The binder covered a patch of an ABC transporter ATPase from a Flavobacteriales bacterium, running from a polar, charged helix across several leucine-bearing loops to aromatic residues near the C-terminus. It was a helical minibinder of 76 residues that met this surface with its second and third helices and the loop between them. All structures here were predicted, and each outcome was computed from the modelled interface rather than measured.

Target sequence: MLVDFNTISDESRLWVYGSESNLTNDQQAVISSKISEYLKTWDYHKNPLTASLIIKEDRFIIIALDDSEFGVGGCSIDSLQRIIQELEQELSISLLNRLNIFFRIDNMIRCVSTLKLSEHANNETLFYDLTIQKKNELSNWLKPIEEGWCANFIQ

Starting binder: NNESPEVRRLKREAKRAMREYQKEFKAEKDPKKKTELAFKTMEKLQELYNQDPEVFTDEELRSMYENLGKEVKAAQ

Co-folded model of the target and the binder:
Amino acid sequence: MLVDFNTISDESRLWVYGSESNLTNDQQAVISSKISEYLKTWDYHKNPLTASLIIKEDRFIIIALDDSEFGVGGCSIDSLQRIIQELEQELSISLLNRLNIFFRIDNMIRCVSTLKLSEHANNETLFYDLTIQKKNELSNWLKPIEEGWCANFIQ
Amino acid sequence: NNESPEVRRLKREAKRAMREYQKEFKAEKDPKKKTELAFKTMEKLQELYNQDPEVFTDEELRSMYENLGKEVKAAQ
């Protein structure tokens, strides 16, 4: 069952995907439509799963699943990754590159590879942590690089 | 075991890449070259994931990148 993102439980499991480039309004409409249709069919043993979607900053696709009532296995997650890959191909955009780091400099979002991070950022640069697992972590997902998974690649 | 033959091939390629990395990283003494080996390995893993995201779960891929980062840091 698709619900409004603000209403889904704060304990909901998250998946976050970041686009290398800004998403146009038309691209966001295609993304929202395709993911929403998939989420409406999400079930566990014929029980509809409660899920939601939001696009933030014209860059980040955030999918939430309320798994409090039913434990959800990895099979549903594999299908989600395929939907994201189909969107990449349809729109000619990159959403699955987990080497991409997104950080905020001068009120702009920049995307660079983890492999070039030291050339563009330092430990105090704020980045969007796409590895967060729960909706309640979203309030603090913009954090200094030194607090995140990619801190070891600064030097 | 509903994996396609192509996904199984990509998973074998990923395992081979990690084994080759582990051998080369252990043998290499220069910290800069150790870092280059890790980066090449991360690029290869990402390339396989881009070909078919069923090769890794998202969590597996992120965990591998975090572990490679820790090894690079420790080698410096």

Each variant was built on the running best and compared with it. Replaced residues are always the binder's, and the partners they touched are the target's.

## Variant 1: A14->G

A14, in the binder's first helix, had no steady contact with the target. Replacing it with glycine left predicted binding essentially unchanged. Glycine made no steady contact either, and the starting design remained the running best.

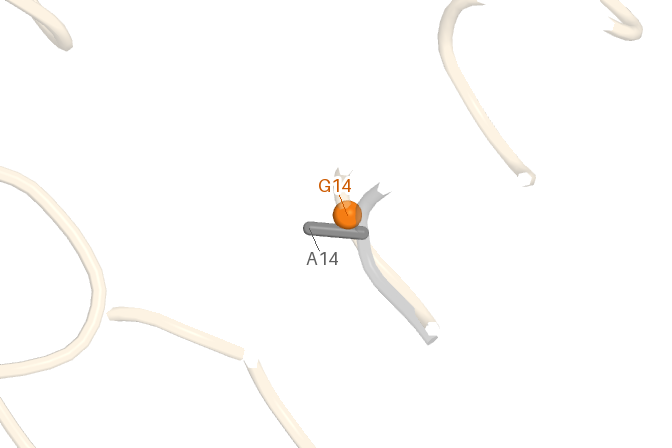
A14->G, with no target residue near enough to draw; close-ups show old side chains in gray, new ones in orange and target residues in blue. Each close-up shows one of several predicted models, with close polar atoms joined by dashes; the text goes by what most predictions agree on, which may be fewer bonds.

## Variant 2: Y65->F

Y65, in helix 3, lay against the target's R98 and L99. The calculation was indifferent to removing its hydroxyl, and tyrosine stayed. Phenylalanine kept both contacts, suggesting that the ring did the work.

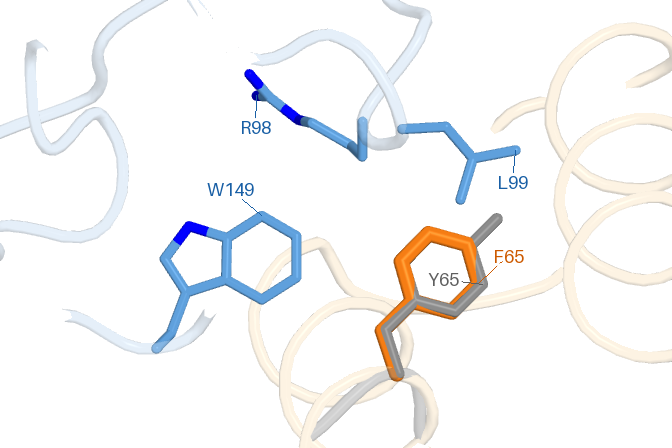
Y65->F beside target R98, L99 and W149.

## Variant 3: Y65->V

The same tyrosine, resting on R98 and L99, became a small, branched valine. This was predicted to destabilize the complex. Valine touched L99 and F153 but not R98, and the binder's M42 lost contact with L115. It was probably too short to cover the surface that a ring had spanned.

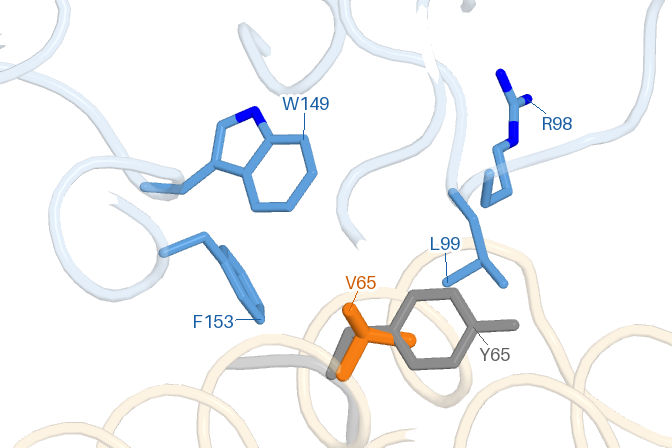
Y65->V among target R98, L99, W149 and F153.

## Variant 4: E54->V

E54, in the binder's connecting loop, formed a salt bridge with R82 but also sat near the negatively charged D78. The valine variant was expected to be a stronger binder and became the running best. V54 nestled against both residues, so relief of charge repulsion plausibly outweighed the lost salt bridge. Elsewhere, the binder's R62 lost its like-charge contact with R98 and its hydrogen bond to the L130 backbone.

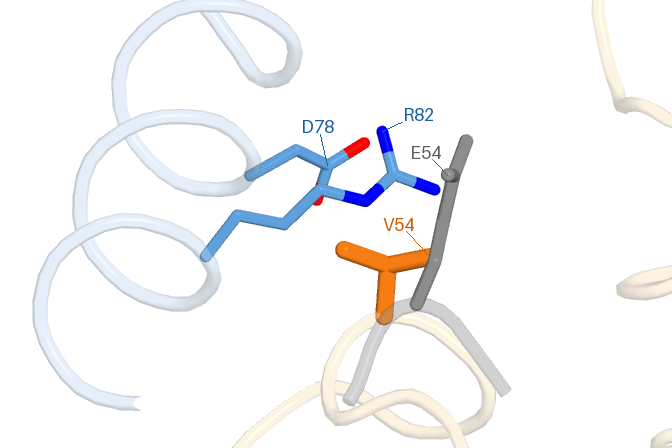
E54->V next to target D78 and R82.

## Variant 5: Y65->F

With V54 in place, Y65 still touched R98 and L99. Phenylalanine was again neither favored nor disfavored by the calculation, and was not kept. It preserved both contacts, although the binder's E66 no longer touched W149.

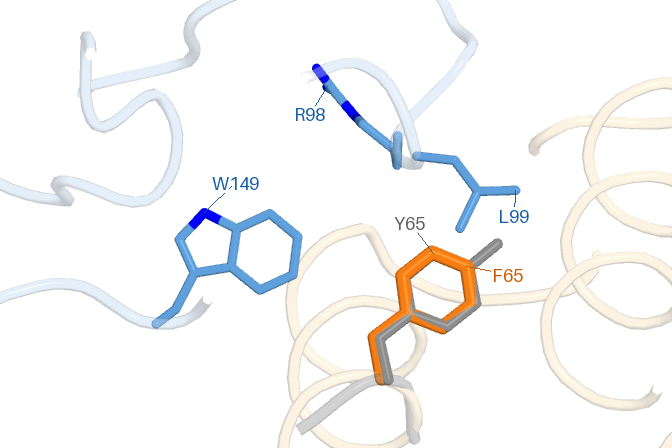
Y65->F with target R98, L99 and W149.

## Variant 6: F39->I, D58->K, E59->Q, R62->K

F39, in helix 2, touched L115 and F153. In helix 3, D58 and E59 formed salt bridges with the target's R98 and R13 respectively, and R62 leaned on T131. Together the replacements were predicted to destabilize the complex greatly.

I39 retained only L115. K58 hydrogen-bonded to the backbone of target L14, Q59 to Q133 and K62 to T131. These bonds apparently could not repay the lost salt bridges and aromatic contact, though no single replacement could be blamed.

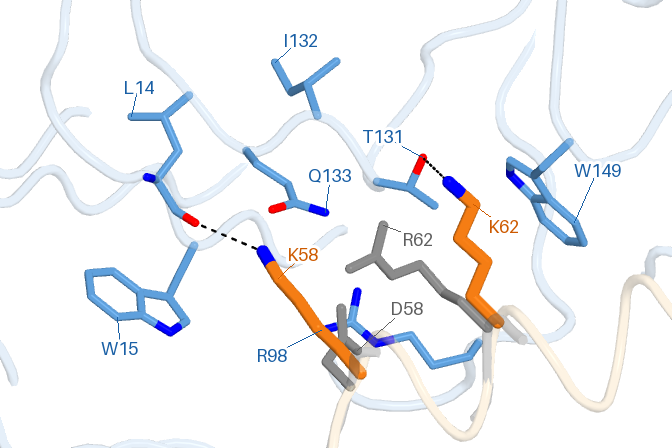
D58->K and R62->K near target L14, R98, T131 and Q133.

## Variant 7: E43->K, P53->S, D58->G, Y65->T

E43 in helix 2 touched L115, and the loop's P53 fitted against Q81, Q85 and L96. D58 paired with R98, while Y65 covered R98 and L99. The calculation strongly disfavored this variant. It could not be placed reliably on the target, so its contacts were unknown. Losing a rigid proline and two partners of R98 at once may have been too much.

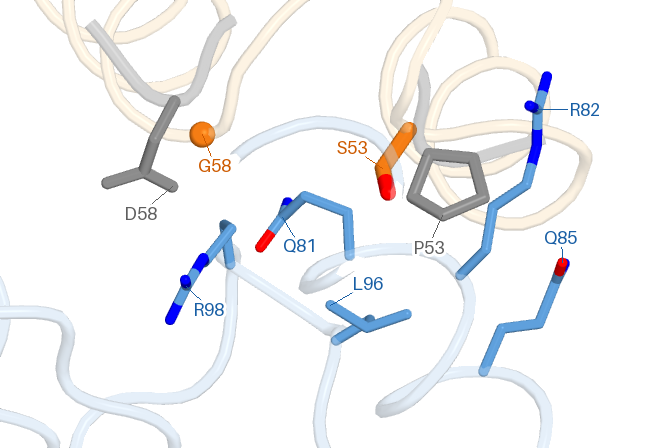
P53->S and D58->G laid onto the earlier design's pose, near target Q81, Q85, L96 and R98.

## Variant 8: R62->Y

R62 rested against T131. With tyrosine there, the design was expected to be a much weaker binder. Y62 reached R98, T131 and W149, and the binder's Y65 also met W149, but the whole pose shifted. The binder's Y49 lost its hold on Q81 and L96, and its Q51 lost a backbone hydrogen bond to Q85. Local gains seemed to have come at the expense of the other end of the interface.

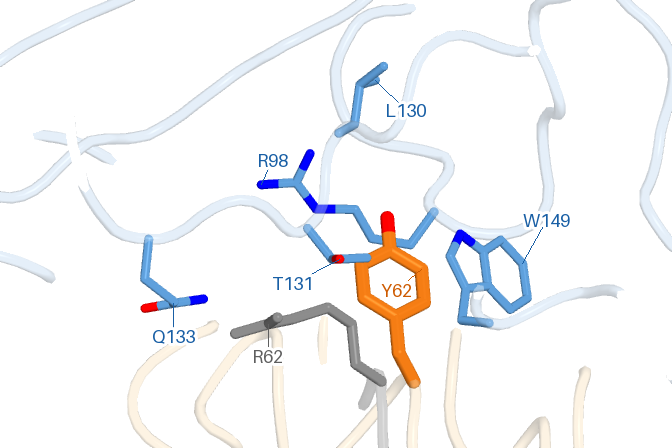
R62->Y among target R98, T131 and W149.

## Variant 9: E20->K, Q46->L, Y49->F, G69->A

In helix 2, Q46 hydrogen-bonded to the backbone of L96 and R98 and touched N97 and L99, while Y49 bonded to Q81 and lay against L96. E20 in helix 1 had no steady partner, and G69 in helix 3 only grazed N152 and F153. This combination was heavily disfavored by the calculation, and no trustworthy binding arrangement emerged. Neither leucine nor phenylalanine can make those side-chain hydrogen bonds, a likely cause that was not tested separately.

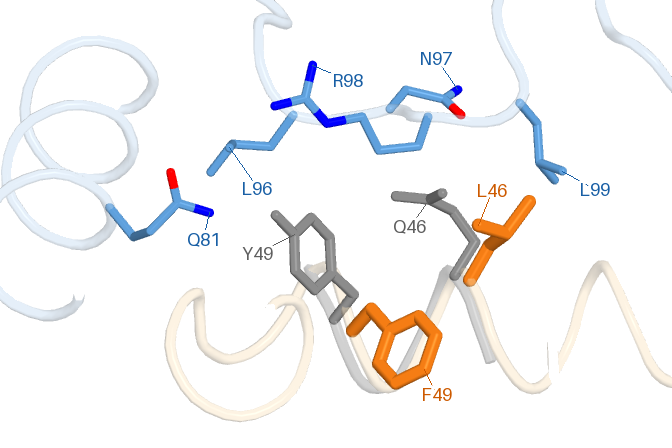
Q46->L and Y49->F laid onto the earlier design's pose, with target Q81, L96, N97, R98 and L99.

## Variant 10: E3->D, A14->G, R62->Y, Y65->F

E3, near the binder's N-terminus, and A14 had no lasting target contacts. R62 touched T131, and Y65 touched R98 and L99. The set was predicted to stabilize the complex, and all four replacements joined V54 in the running best.

Y62 contacted R98, T131 and W149, while F65 contacted R98, L99 and W149. The bond from binder Q51 to Q85 was again lost, but this time Y49 kept its partners and added R98, and the P53 backbone gained a hydrogen bond to Q81. Perhaps removing the hydroxyl at 65 let both rings fit without displacing the binder. That pair was never tested alone, however, so the two distant replacements may have contributed.

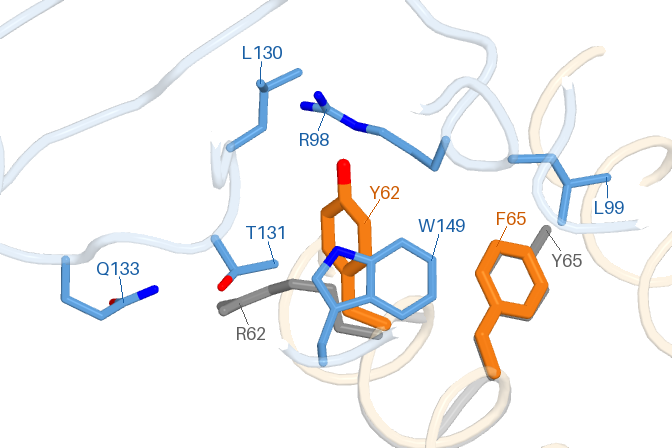
Y65->F and R62->Y beside target R98, L99, T131 and W149.

## Variant 11: Y49->W

Y49 now hydrogen-bonded to Q81 and lay against L96 and R98. Tryptophan was expected to make a weaker binder. The larger ring touched the same residues, but the hydrogen bonds to Q81 from both this position and P53 disappeared. Tyrosine's size and hydroxyl probably suited this polar edge better.

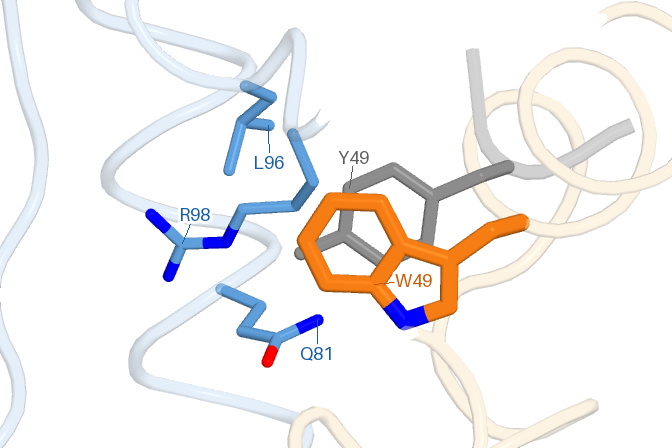
Y49->W against target Q81, L96 and R98.

## Variant 12: Q46->A, Y62->D, E66->L, K70->R

Q46 held the backbone of L96 and R98. Along helix 3, Y62 touched R98, T131 and W149, E66 touched W149, and K70 brushed N152. The calculation disfavored these replacements.

A46 kept only a contact with L99. D62 stayed on T131 and formed a salt bridge with R98, but the binder's D58 lost its own, and P53 lost its bond to Q81. L66 and R70 behaved much like their predecessors. The new salt bridge thus seemed merely to replace an old one, leaving the other losses uncompensated.

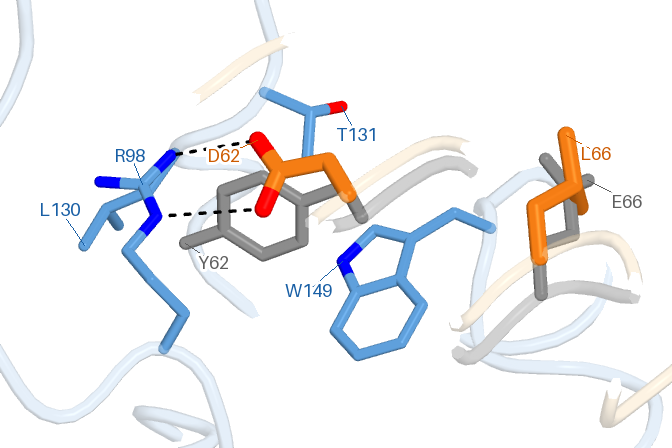
Y62->D and E66->L near target R98, T131 and W149.

## Variant 13: N50->G, V54->K, D58->K, Y62->R

N50, late in helix 2, bonded through its backbone to Q85. V54 touched D78 and R82, D58 paired with R98, and Y62 lay against R98, T131 and W149. A large destabilization of the complex was predicted.

G50 kept the backbone bond, and K54 formed a salt bridge with D78. K58 lay against the target's W15 and R98, R62 retained T131 and W149, and the binder's P53 lost its Q81 bond and L96 contact. Putting positive charge around R98 in place of its acidic partner was a plausible cost, though not an isolated one.

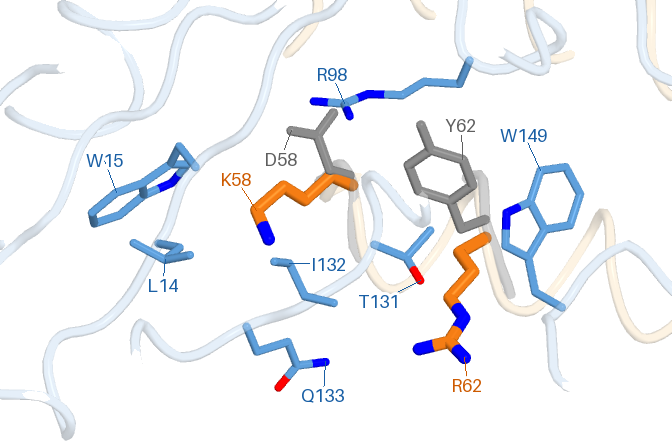
Y62->R and D58->K among target W15, R98, T131 and W149.

## Variant 14: D52->N

D52, in the connecting loop, formed a salt bridge with R82. Its neutral counterpart was expected to bind about equally well and was not carried forward. N52 only skimmed Q85, suggesting that the salt bridge had contributed little.

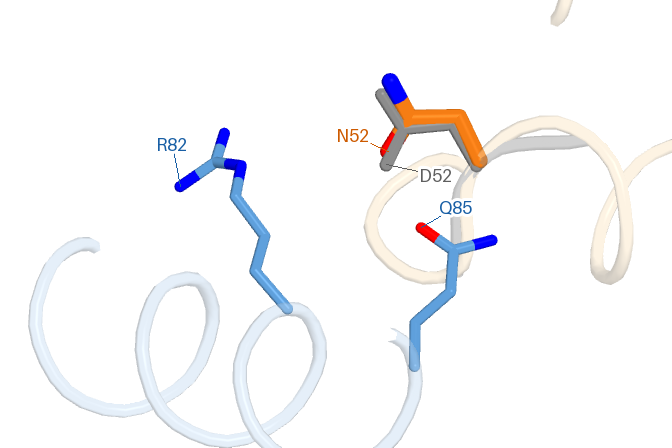
D52->N near target R82 and Q85.

## Variant 15: M42->Q, D52->Q, V54->I, Y62->T

M42, in helix 2, sat among L99, L115 and F153. D52 paired with R82, V54 touched D78 and R82, and Y62 met R98, T131 and W149. The result was expected to be a far weaker binder.

Q42 gave up L115 and hydrogen-bonded to T114, Q52 bonded to Q85, I54 touched I77, D78 and Q81, and T62 no longer reached R98. Neighboring contacts also rearranged. A polar amide in a hydrophobic cluster and the missing ring at 62 could both have contributed.

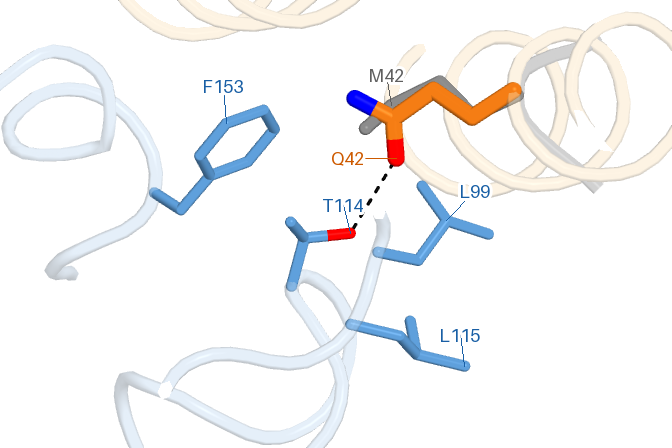
M42->Q among target L99, T114, L115 and F153.

## Variant 16: F39->W, F65->M, E66->M, K73->I

F39 touched L115 and F153, F65 touched R98, L99 and W149, and E66 met W149. K73, late in helix 3, lay against N152 and hydrogen-bonded to the I154 backbone. These replacements were predicted to destabilize the complex. The new side chains kept the same packing partners, and the binder's M42 gained T114, but I73 could not bond to I154. Beyond that loss, the contacts offered little explanation.

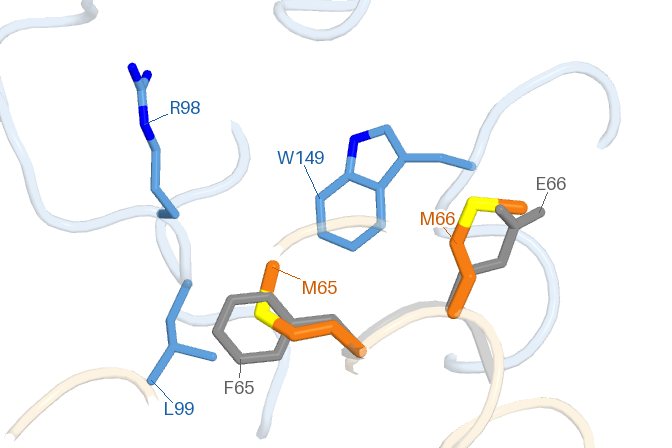
F65->M and E66->M beside target R98, L99 and W149.

## What the target wanted

The best design overall was variant 10, carrying E3->D, A14->G, E54->V, R62->Y and Y65->F. It was expected to be a much stronger binder than the starting design, and its interface was confidently predicted.

Final binder: NNDSPEVRRLKREGKRAMREYQKEFKAEKDPKKKTELAFKTMEKLQELYNQDPVVFTDEELYSMFENLGKEVKAAQ

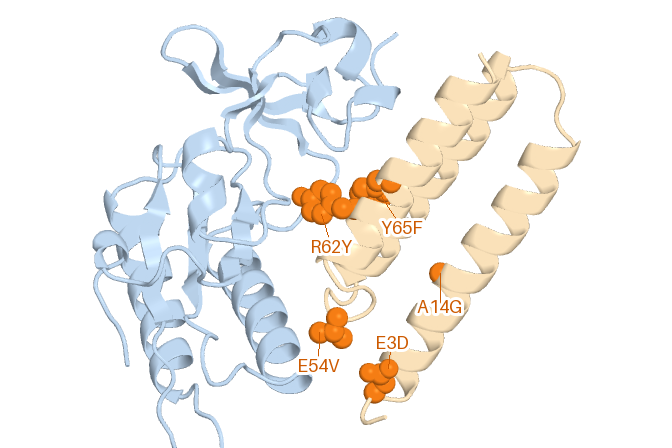
The final complex, with the target in pale blue, the binder in pale orange and side chains that differ from the start as orange spheres.

The predictions favored a binder that surrounded the target's R98, with an acid at binder position 58, leucine at 61 and aromatic rings at 49, 62 and 65. Tyrosine at 62 was favored only in a combination that included phenylalanine at 65. On helix 2, hydrophobic F39 and M42 covered the target's L115 and F153, Q46 hydrogen-bonded to exposed loop backbone, and Y49 bonded to Q81. Near the target's D78, valine at 54 was preferred to glutamate, whereas binder positions 14 and 52 tolerated the single replacements tried.

The calculation disfavored valine at 65, tryptophan at 49 and tyrosine at 62 introduced alone. With less certainty, because these came only in combinations, it also argued against positive charge at 58, a polar residue at 42 and giving up the hydrogen bonds made by Q46 and K73.